The starting design is a 120-residue nanobody set against a mostly helical surface of the Skp-like protein from Pseudomonas aeruginosa. Nothing here is measured in a lab: the structures and the outcomes are all computed predictions.

Target sequence: EMKIAVLNYQMALLESDAAKQYAVDAEKKFGPQLNKLKNLERDAKALQDKLVSNGSKMSQGDREKAELDFKQKARDFQFQSKELNESKAAADRDMLKKLKPKLDQAVEETIKKGGYDMVIERGAVVDVKPQYDITRQVIERMNQLR

Starting binder sequence: EVQLVESGGGLVQPGRSLTLSCAASGFVNIFQRYGWYRQAPGKQRELVAAILGGNTYYIDSVRGRFTISRDNAKNSIYLQMNSLRPEDTALYYCARGIRGYLREEDVPYWGQGTQVTVSS

Structure prediction before any mutation:
């Protein structure tokens, strides 16, 4: 008779203590860049609003300057947004790569301890009784590994 | 400081759809757990949907009708609400939990809410 378990692999990884700590650290790391983007977006919107609301009252020179300033801020925003997104994606990928070996070890040890013959990814299962789901056990084991 | 700003609520007829948006001032990525809560008049606030990474959760009354999603590049979380019913009428809140739990007492960041009214 086959002993079967179900595992949500991604949930086990993301609910680990290391993943939760990374979420906190990532916010601190990328916070300054995000704040710069918000300020740039705010400044660009202010220029756009000025052009819309006061454009007819502005001299041609003032209007051209405001339009040029807006275009520059929009380009800066686009470039810096792309840089931030690329950096975020790279940092996330690096953390997942670091966590995967520990997760794989935790899974292997949990399978051996429980005597399971087959483990099915939770996403491949329509429904399962809670006693067959080993995700919590794997998370607990992963948090114990160095 | 993290701020969450909901939008997209409104008055709609039963059976119609709405998309709620949550703009986050903080960092949005796969490692943060986000959720949508709702509070109907005279009722306690209840979790409706949550997302962590690619994993989603829904209460039974909305499963199959509502879809939560996350756009990391736009720092936004969405709730697509289809086949709306009068019992979905509520003030809807976006929330963020740091430790991956989305119980009301464990949620450190709340939005102001956006009203959804479903009326025949």
């Amino acid at each position: 008779e086959m002993k079967i378990a179900v595992l949500n692999y991604q949930m086990a990884l993301l609910e680990s203590d290391a993943a939760k700590q990374y979420a906190v650290d990532a916010e601190k790391k990328f916070g300054p860049q995000l704040n710069k983007l918000k300020n740039l977006e705010r400044d660009a919107k202010a220029l756009q609003d000025k052009l819309v609301s006061n454009g007819s009252k502005m001299s041609q020179g003032d209007r051209e300057k405001a339009e040029l300033d807006f275009k520059q801020k929009a380009r800066d925003f686009q470039f810096q947004s792309k840089e931030l997104n690329e950096s975020k994606a790279a940092a996330d990928r690096d953390m997942l790569k670091k966590l995967k070996p520990k997760l794989d070890q935790a899974v292997e040890e949990t399978i051996k301890k429980g005597g399971y013959d087959m483990v099915i990814e939770r996403g491949a299962v329509v429904d399962v009784k809670p006693q067959y789901d080993i995700t919590r056990q794997v998370i607990e084991r992963m948090n114990q590994l160095r | 400081e993290v701020q969450l700003v909901e939008s997209g609520g409104g008055l709609v007829q039963p059976g119609r759809s709405l998309t709620l948006s949550c703009a986050a001032s903080g960092f949005v990525n796969i490692f943060q757990r986000y959720g949508w809560y709702r509070q109907a008049p005279g009722k306690q606030r209840e979790l409706v949907a949550a997302i962590l990474g690619g994993n989603t959760y829904y209460i039974d009354s909305v499963r199959g009708r509502f879809t939560i999603s996350r756009d990391n590049a736009k720092n936004s979380i969405y709730l697509q609400m289809n086949s709306l019913r009068p019992e979905d009428t509520a003030l809807y809140y976006c929330a963020r939990g740091i430790r991956g739990y989305l119980r009301e007492e464990d949620v450190p960041y709340w939005g102001q809410g956006t009203q959804v009214t479903v009326s025949s």

Numbering is sequential along each chain and follows no antibody scheme. The binder's CDR1 loop supplies most of the hydrophobic contact. Phe31 nestles among target Leu14, Ala19, Tyr22, Ala23, Asp92, Met95 and Leu96, while Ile30 leans on target Leu96 and Phe27 on target Phe30 and Lys88. Asn29 hydrogen-bonds to target Asp92, and Gln32 to the backbone of target Ala23.

In CDR2, Leu52 rests on target Leu14 and Glu15, and the Gly54 backbone bonds to target Gln10. Asn55 hydrogen-bonds to target Asn8 and Gln10 while lying against Met11. Salt bridges join binder Arg33 to target Glu15, and binder Arg96, in CDR3, to target Glu27.

## Design 1: Y101G

The Y101G variant leaves predicted affinity about level with the start. Binder Tyr101, in CDR3, only grazes target Lys20, and glycine makes no lasting contact. Elsewhere, binder Ile30 reaches target Leu14 and binder Arg99 bonds to target Gln21, while binder Arg33 comes near the like charge of target Lys20. The ring appears dispensable, and the start remains the running best.

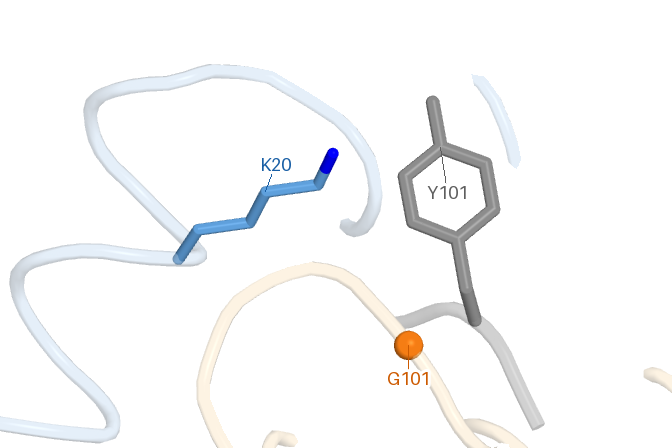
Y101G beside target Lys20, with the old side chain in gray, the new one in orange and the target's residues in blue. In every panel, a dashed line is a polar contact in that particular model; the discussion ignores those that don't recur across predictions.

## Design 2: Q32Y

With Q32Y, the binder is likely on par with the running best. Tyrosine keeps this CDR1 position's hydrogen bond to the target Ala23 backbone, lies against target Ala23 and Glu27, and bonds to Glu27 too. However, binder Phe31 loses target Met95, and binder Glu1 approaches the like charge of Glu27. These shifts may cancel, and the mutation is not kept.

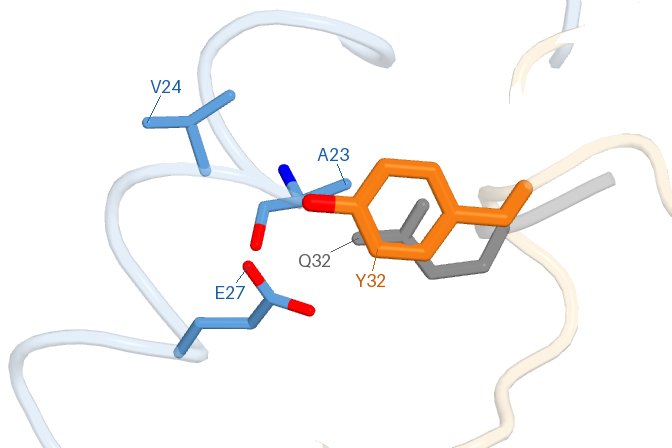
Q32Y with target Ala23, Val24 and Glu27.

## Design 3: G54N

Carrying G54N, the binder is predicted to bind much like the running best. The hydrogen bond from this CDR2 position to target Gln10 uses the binder's backbone and survives the swap. Asparagine adds packing against Gln10, and further contacts appear elsewhere, including binder Leu52 with target Met11. They bring no clear benefit, so glycine stays.

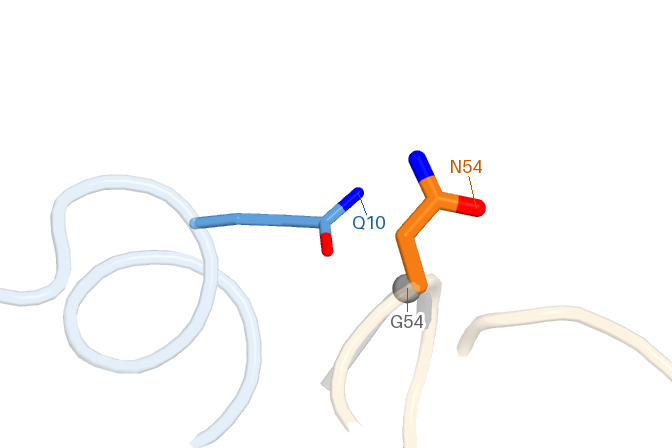
G54N with target Gln10.

## Design 4: N29S

The modelled interface with N29S is likely better than that of the running best. Both asparagine and serine at this CDR1 position hydrogen-bond to target Asp92, so the contacts do not explain the gain. One possibility is that the shorter serine makes the bond with less crowding. N29S is carried forward.

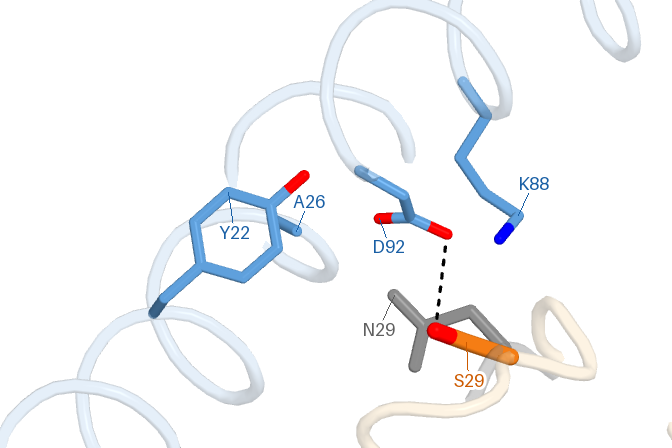
N29S among target Tyr22, Ala26, Lys88 and Asp92.

## Design 5: G26L

After G26L, predicted affinity holds at the level of the running best. Binder Gly26, in CDR1, only brushes target Glu27 and Leu34, whereas leucine settles against target Leu34, Leu37 and Leu84. That is a sensible hydrophobic match, but binder Ile30 trades target Leu96 for Leu14, and binder Phe31 loses target Ala23. Packing gained at one end of the loop may be paid for further along. The mutation is dropped.

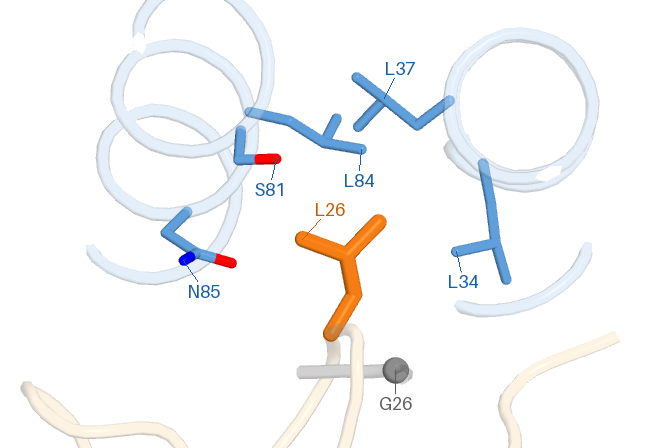
G26L, with the old binder laid onto the new pose, near target Leu34, Leu37, Ser81, Leu84 and Asn85.

## Design 6: I30M and R99L

The binder with I30M and R99L is predicted to underperform the running best by a wide margin. Beforehand, Ile30 in CDR1 rests on target Leu96, and Arg99 in CDR3 skims target Lys20, Gln21 and Val24. Afterwards the binder cannot be placed reliably, so its new contacts are unknown. Swapping a branched side chain for flexible methionine could loosen the packing, and replacing a charge with leucine could disturb CDR3. Neither effect is isolated, and both mutations are discarded.

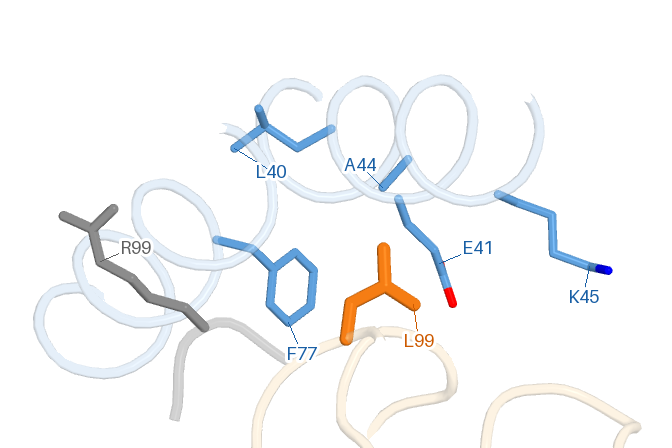
R99L, with the old binder laid onto the new pose, near target Leu40, Glu41, Ala44, Lys45 and Phe77.

## Design 7: G26T and F31K

The variant with G26T and F31K, both in CDR1, shows a large loss of predicted affinity. No trustworthy binding position emerges. Binder Gly26 has little contact to lose, whereas Phe31 fills the largely nonpolar patch around target Leu14, Tyr22 and Leu96. Burying a charged lysine there would be costly, which makes F31K the likelier cause, although threonine is not tested alone. Neither is kept.

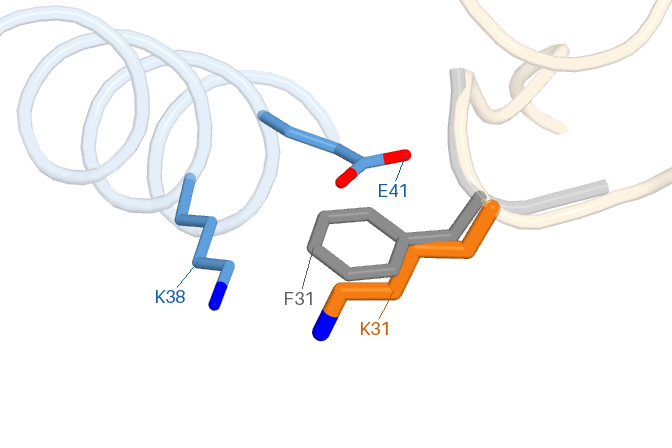
F31K, with the old binder laid onto the new pose, near target Lys38 and Glu41.

## Design 8: V28D and N55S

V28D and N55S together are predicted to make a far poorer binder than the running best. Val28, in CDR1, has only a glancing contact with target Lys88, while Asn55, in CDR2, bonds to target Asn8 and Gln10 and lies against Met11. The mutant's placement is too uncertain to read. Serine may be too short to bridge those partners, or aspartate may unsettle CDR1, and the pair cannot tell us which. Both are left behind.

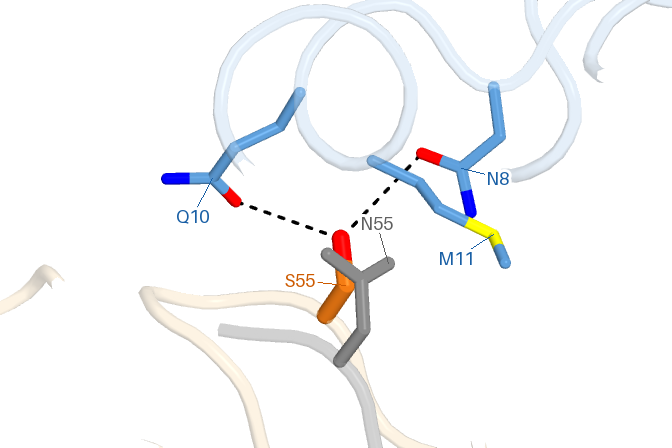
N55S with target Asn8, Gln10 and Met11.

## Design 9: R33A

Carrying R33A, the binder is expected to bind about as well as the running best. Alanine gives up the CDR1 salt bridge to target Glu15 and finds no stable partner. Binder Arg99, however, now lies against target Glu15 and Lys20, which may compensate. Exposed salt bridges also often contribute little, since both charges interact well with water. Arg33 stays.

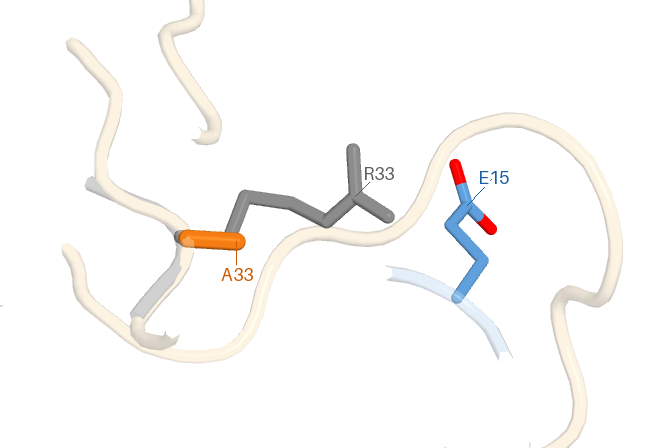
R33A with target Glu15.

## Design 10: G54D and I98S

With G54D and I98S, the computed interface is likely better than that of the running best. Asp54, in CDR2, keeps the backbone hydrogen bond to target Gln10 and adds side-chain packing against it. Position 98, in CDR3, has no persistent target contact as either isoleucine or serine. It is tempting to credit the visible contact, but asparagine makes the same one in design 3 without a gain, and Ser98 could act through loop shape. Both mutations are carried forward, with the credit unassigned.

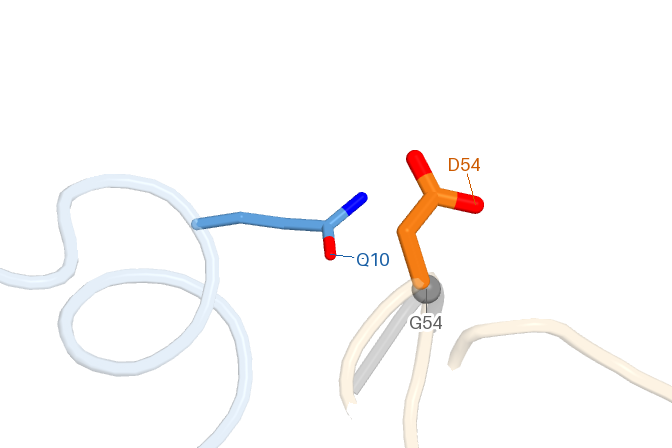
G54D with target Gln10.

## Design 11: D54N

Predicted affinity is maintained after D54N, relative to the running best. Asparagine preserves the backbone bond to target Gln10 but loses the packing against it. In CDR1, binder Phe27 gains contact with target Ala26 and Glu27 and loses Leu84. Because the two side chains are so alike in shape, the tie suggests that negative charge is not essential here. Asp54 remains.

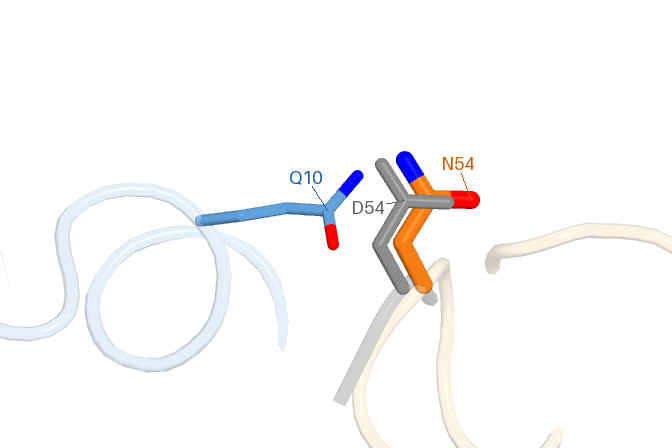
D54N with target Gln10.

## Design 12: N55Q

The binder with N55Q falls short of the running best in predicted binding. Glutamine still bonds to target Asn8 and lies against Asn8 and Met11, but the hydrogen bond to target Gln10 disappears. Nearby, binder Leu52 loses target Met11. The amide group is unchanged, so the extra methylene probably spoils a geometry that lets asparagine serve both partners. New hydrogen bonds in the other loops do not make up the difference, and Asn55 stays.

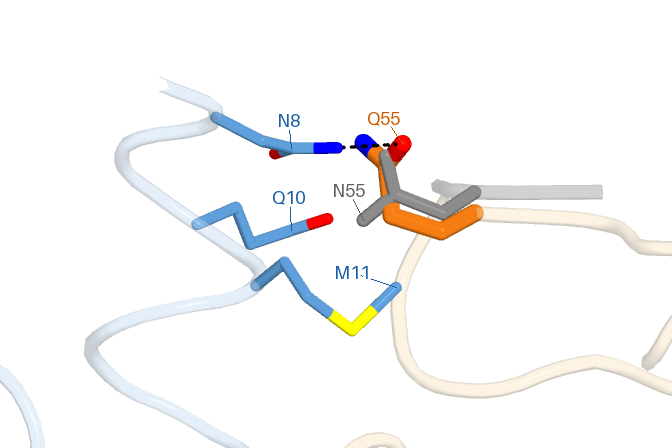
N55Q with target Asn8, Gln10 and Met11.

## Design 13: S29F

The S29F variant brings a large drop in predicted affinity. In the running best, binder Ser29 now hydrogen-bonds to target Lys88. Phenylalanine cannot make that side-chain bond and instead presses against target Ala23 and Lys88. Some contacts form elsewhere, but binder Phe27, Phe31 and Leu52 lose target Phe30, Ala23 and Met11, respectively. The ring plausibly displaces its neighbours, which fits the size trend here: serine fares best, asparagine less well and phenylalanine badly. Ser29 is retained.

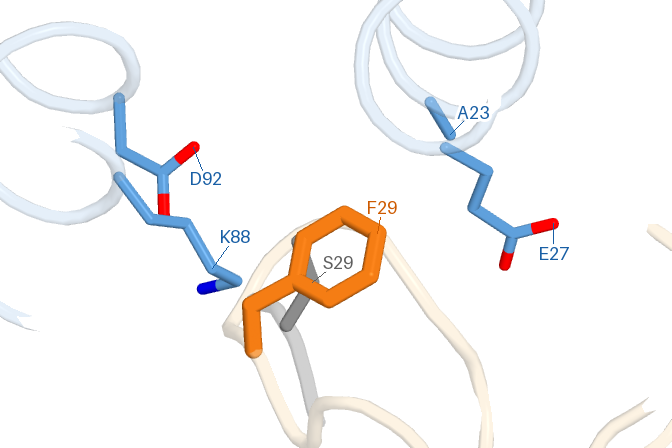
S29F among target Ala23, Glu27, Lys88 and Asp92.

## Design 14: Q32F and V107Y

With Q32F and V107Y, the modelled binder is likely on par with the running best. At this stage binder Gln32 simply rests against target Ala23, and phenylalanine does the same. Position 107, in CDR3, makes no regular contact with the target either way. Binder Ile30 exchanges target Leu96 for Leu14, and binder Phe31 loses target Met95. The added rings bring no net benefit together, and neither is kept.

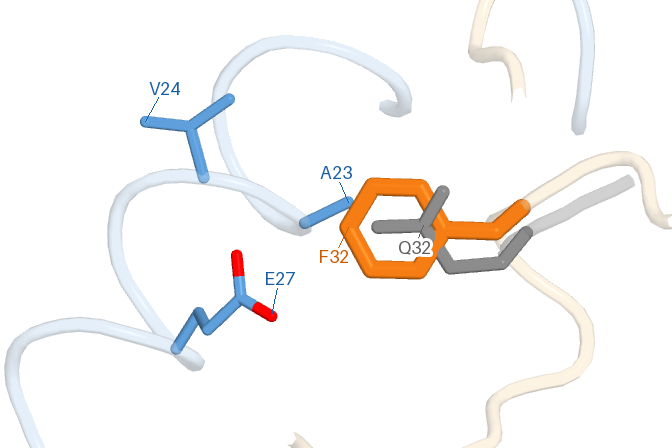
Q32F with target Ala23, Val24 and Glu27.

## Design 15: D54H

Carrying D54H, the binder is predicted to bind like the running best. Histidine keeps the backbone bond and packing with target Gln10 and adds a side-chain hydrogen bond to it. Among other shifts, binder Phe31 loses target Ala23, and Ala73 in the binder's framework loses its backbone bond to target Asn85. Position 54 seems to accept several polar side chains, each preserving the backbone bond. Asp54 stays.

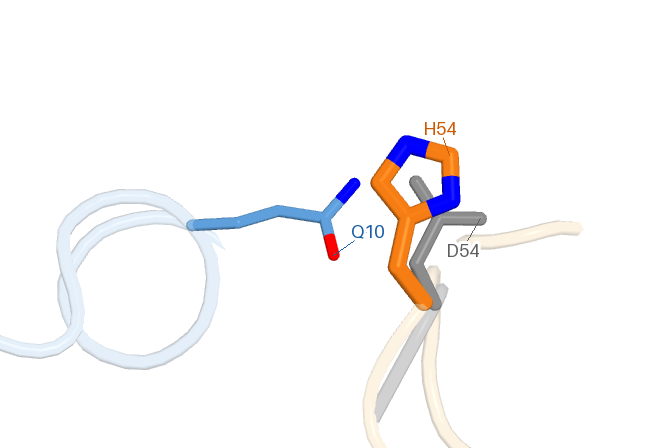
D54H with target Gln10.

## Design 16: Q32V

The predicted interface with Q32V is likely slightly better than that of the running best. Valine only grazes target Ala23, where glutamine rests against it, and binder Phe31 also loses its packing there. The contacts therefore do not explain the small gain. A compact, branched side chain might steady CDR1, but that is conjecture. Q32V is kept.

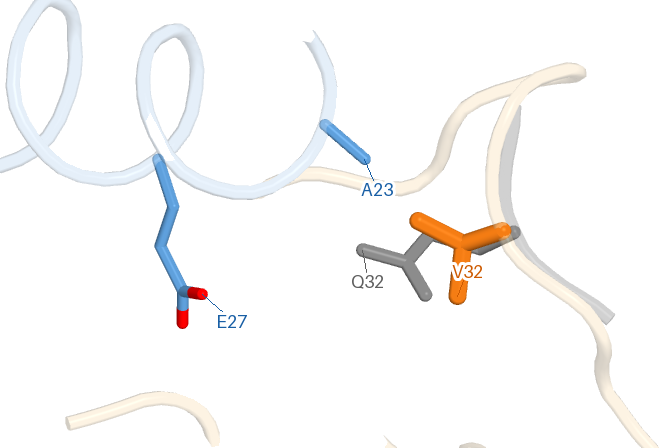
Q32V with target Ala23 and Glu27.

## The best design and what the target favors

Design 16 is the overall best, carrying N29S, Q32V, G54D and I98S. It is predicted to bind far better than the start, with moderate confidence in the modelled interface.

Final binder sequence: EVQLVESGGGLVQPGRSLTLSCAASGFVSIFVRYGWYRQAPGKQRELVAAILGDNTYYIDSVRGRFTISRDNAKNSIYLQMNSLRPEDTALYYCARGSRGYLREEDVPYWGQGTQVTVSS

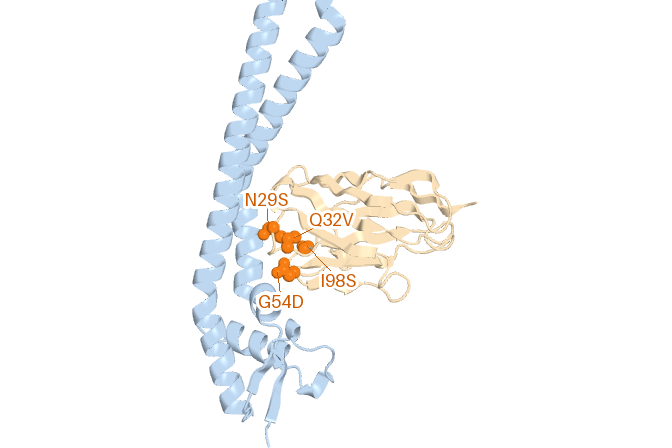
The whole final complex, with the target in pale blue, the binder in pale orange and the side chains that differ from the start as orange spheres.

The predictions favor a hydrophobic core built on CDR1. Binder Phe31 occupies the patch around target Leu14, Ala19, Tyr22, Met95 and Leu96, supported by Ile30 on target Leu96 and Phe27 on target Phe30, Leu34 and Lys88. In CDR2, they favor nonpolar Leu52 against target Met11, Leu14 and Glu15, and the short amide of Asn55 bridging target Asn8 and Gln10. Binder position 54 supplies a backbone bond to that glutamine, with aspartate, asparagine and histidine faring alike.

Around this core, the predictions prefer a small polar residue at binder position 29 and, slightly, valine at 32. Binder Arg33 and Arg96 pair with target Glu15 and Glu27, although Arg33 appears replaceable and Arg96 is untested. The changes to avoid are bulk at position 29, a longer side chain at 55 and probably charge at 31, along with the pairs I30M with R99L and V28D with N55S. Extra contact at binder positions 26 or 32 brings no predicted gain in these designs, where it comes with lost packing in the core.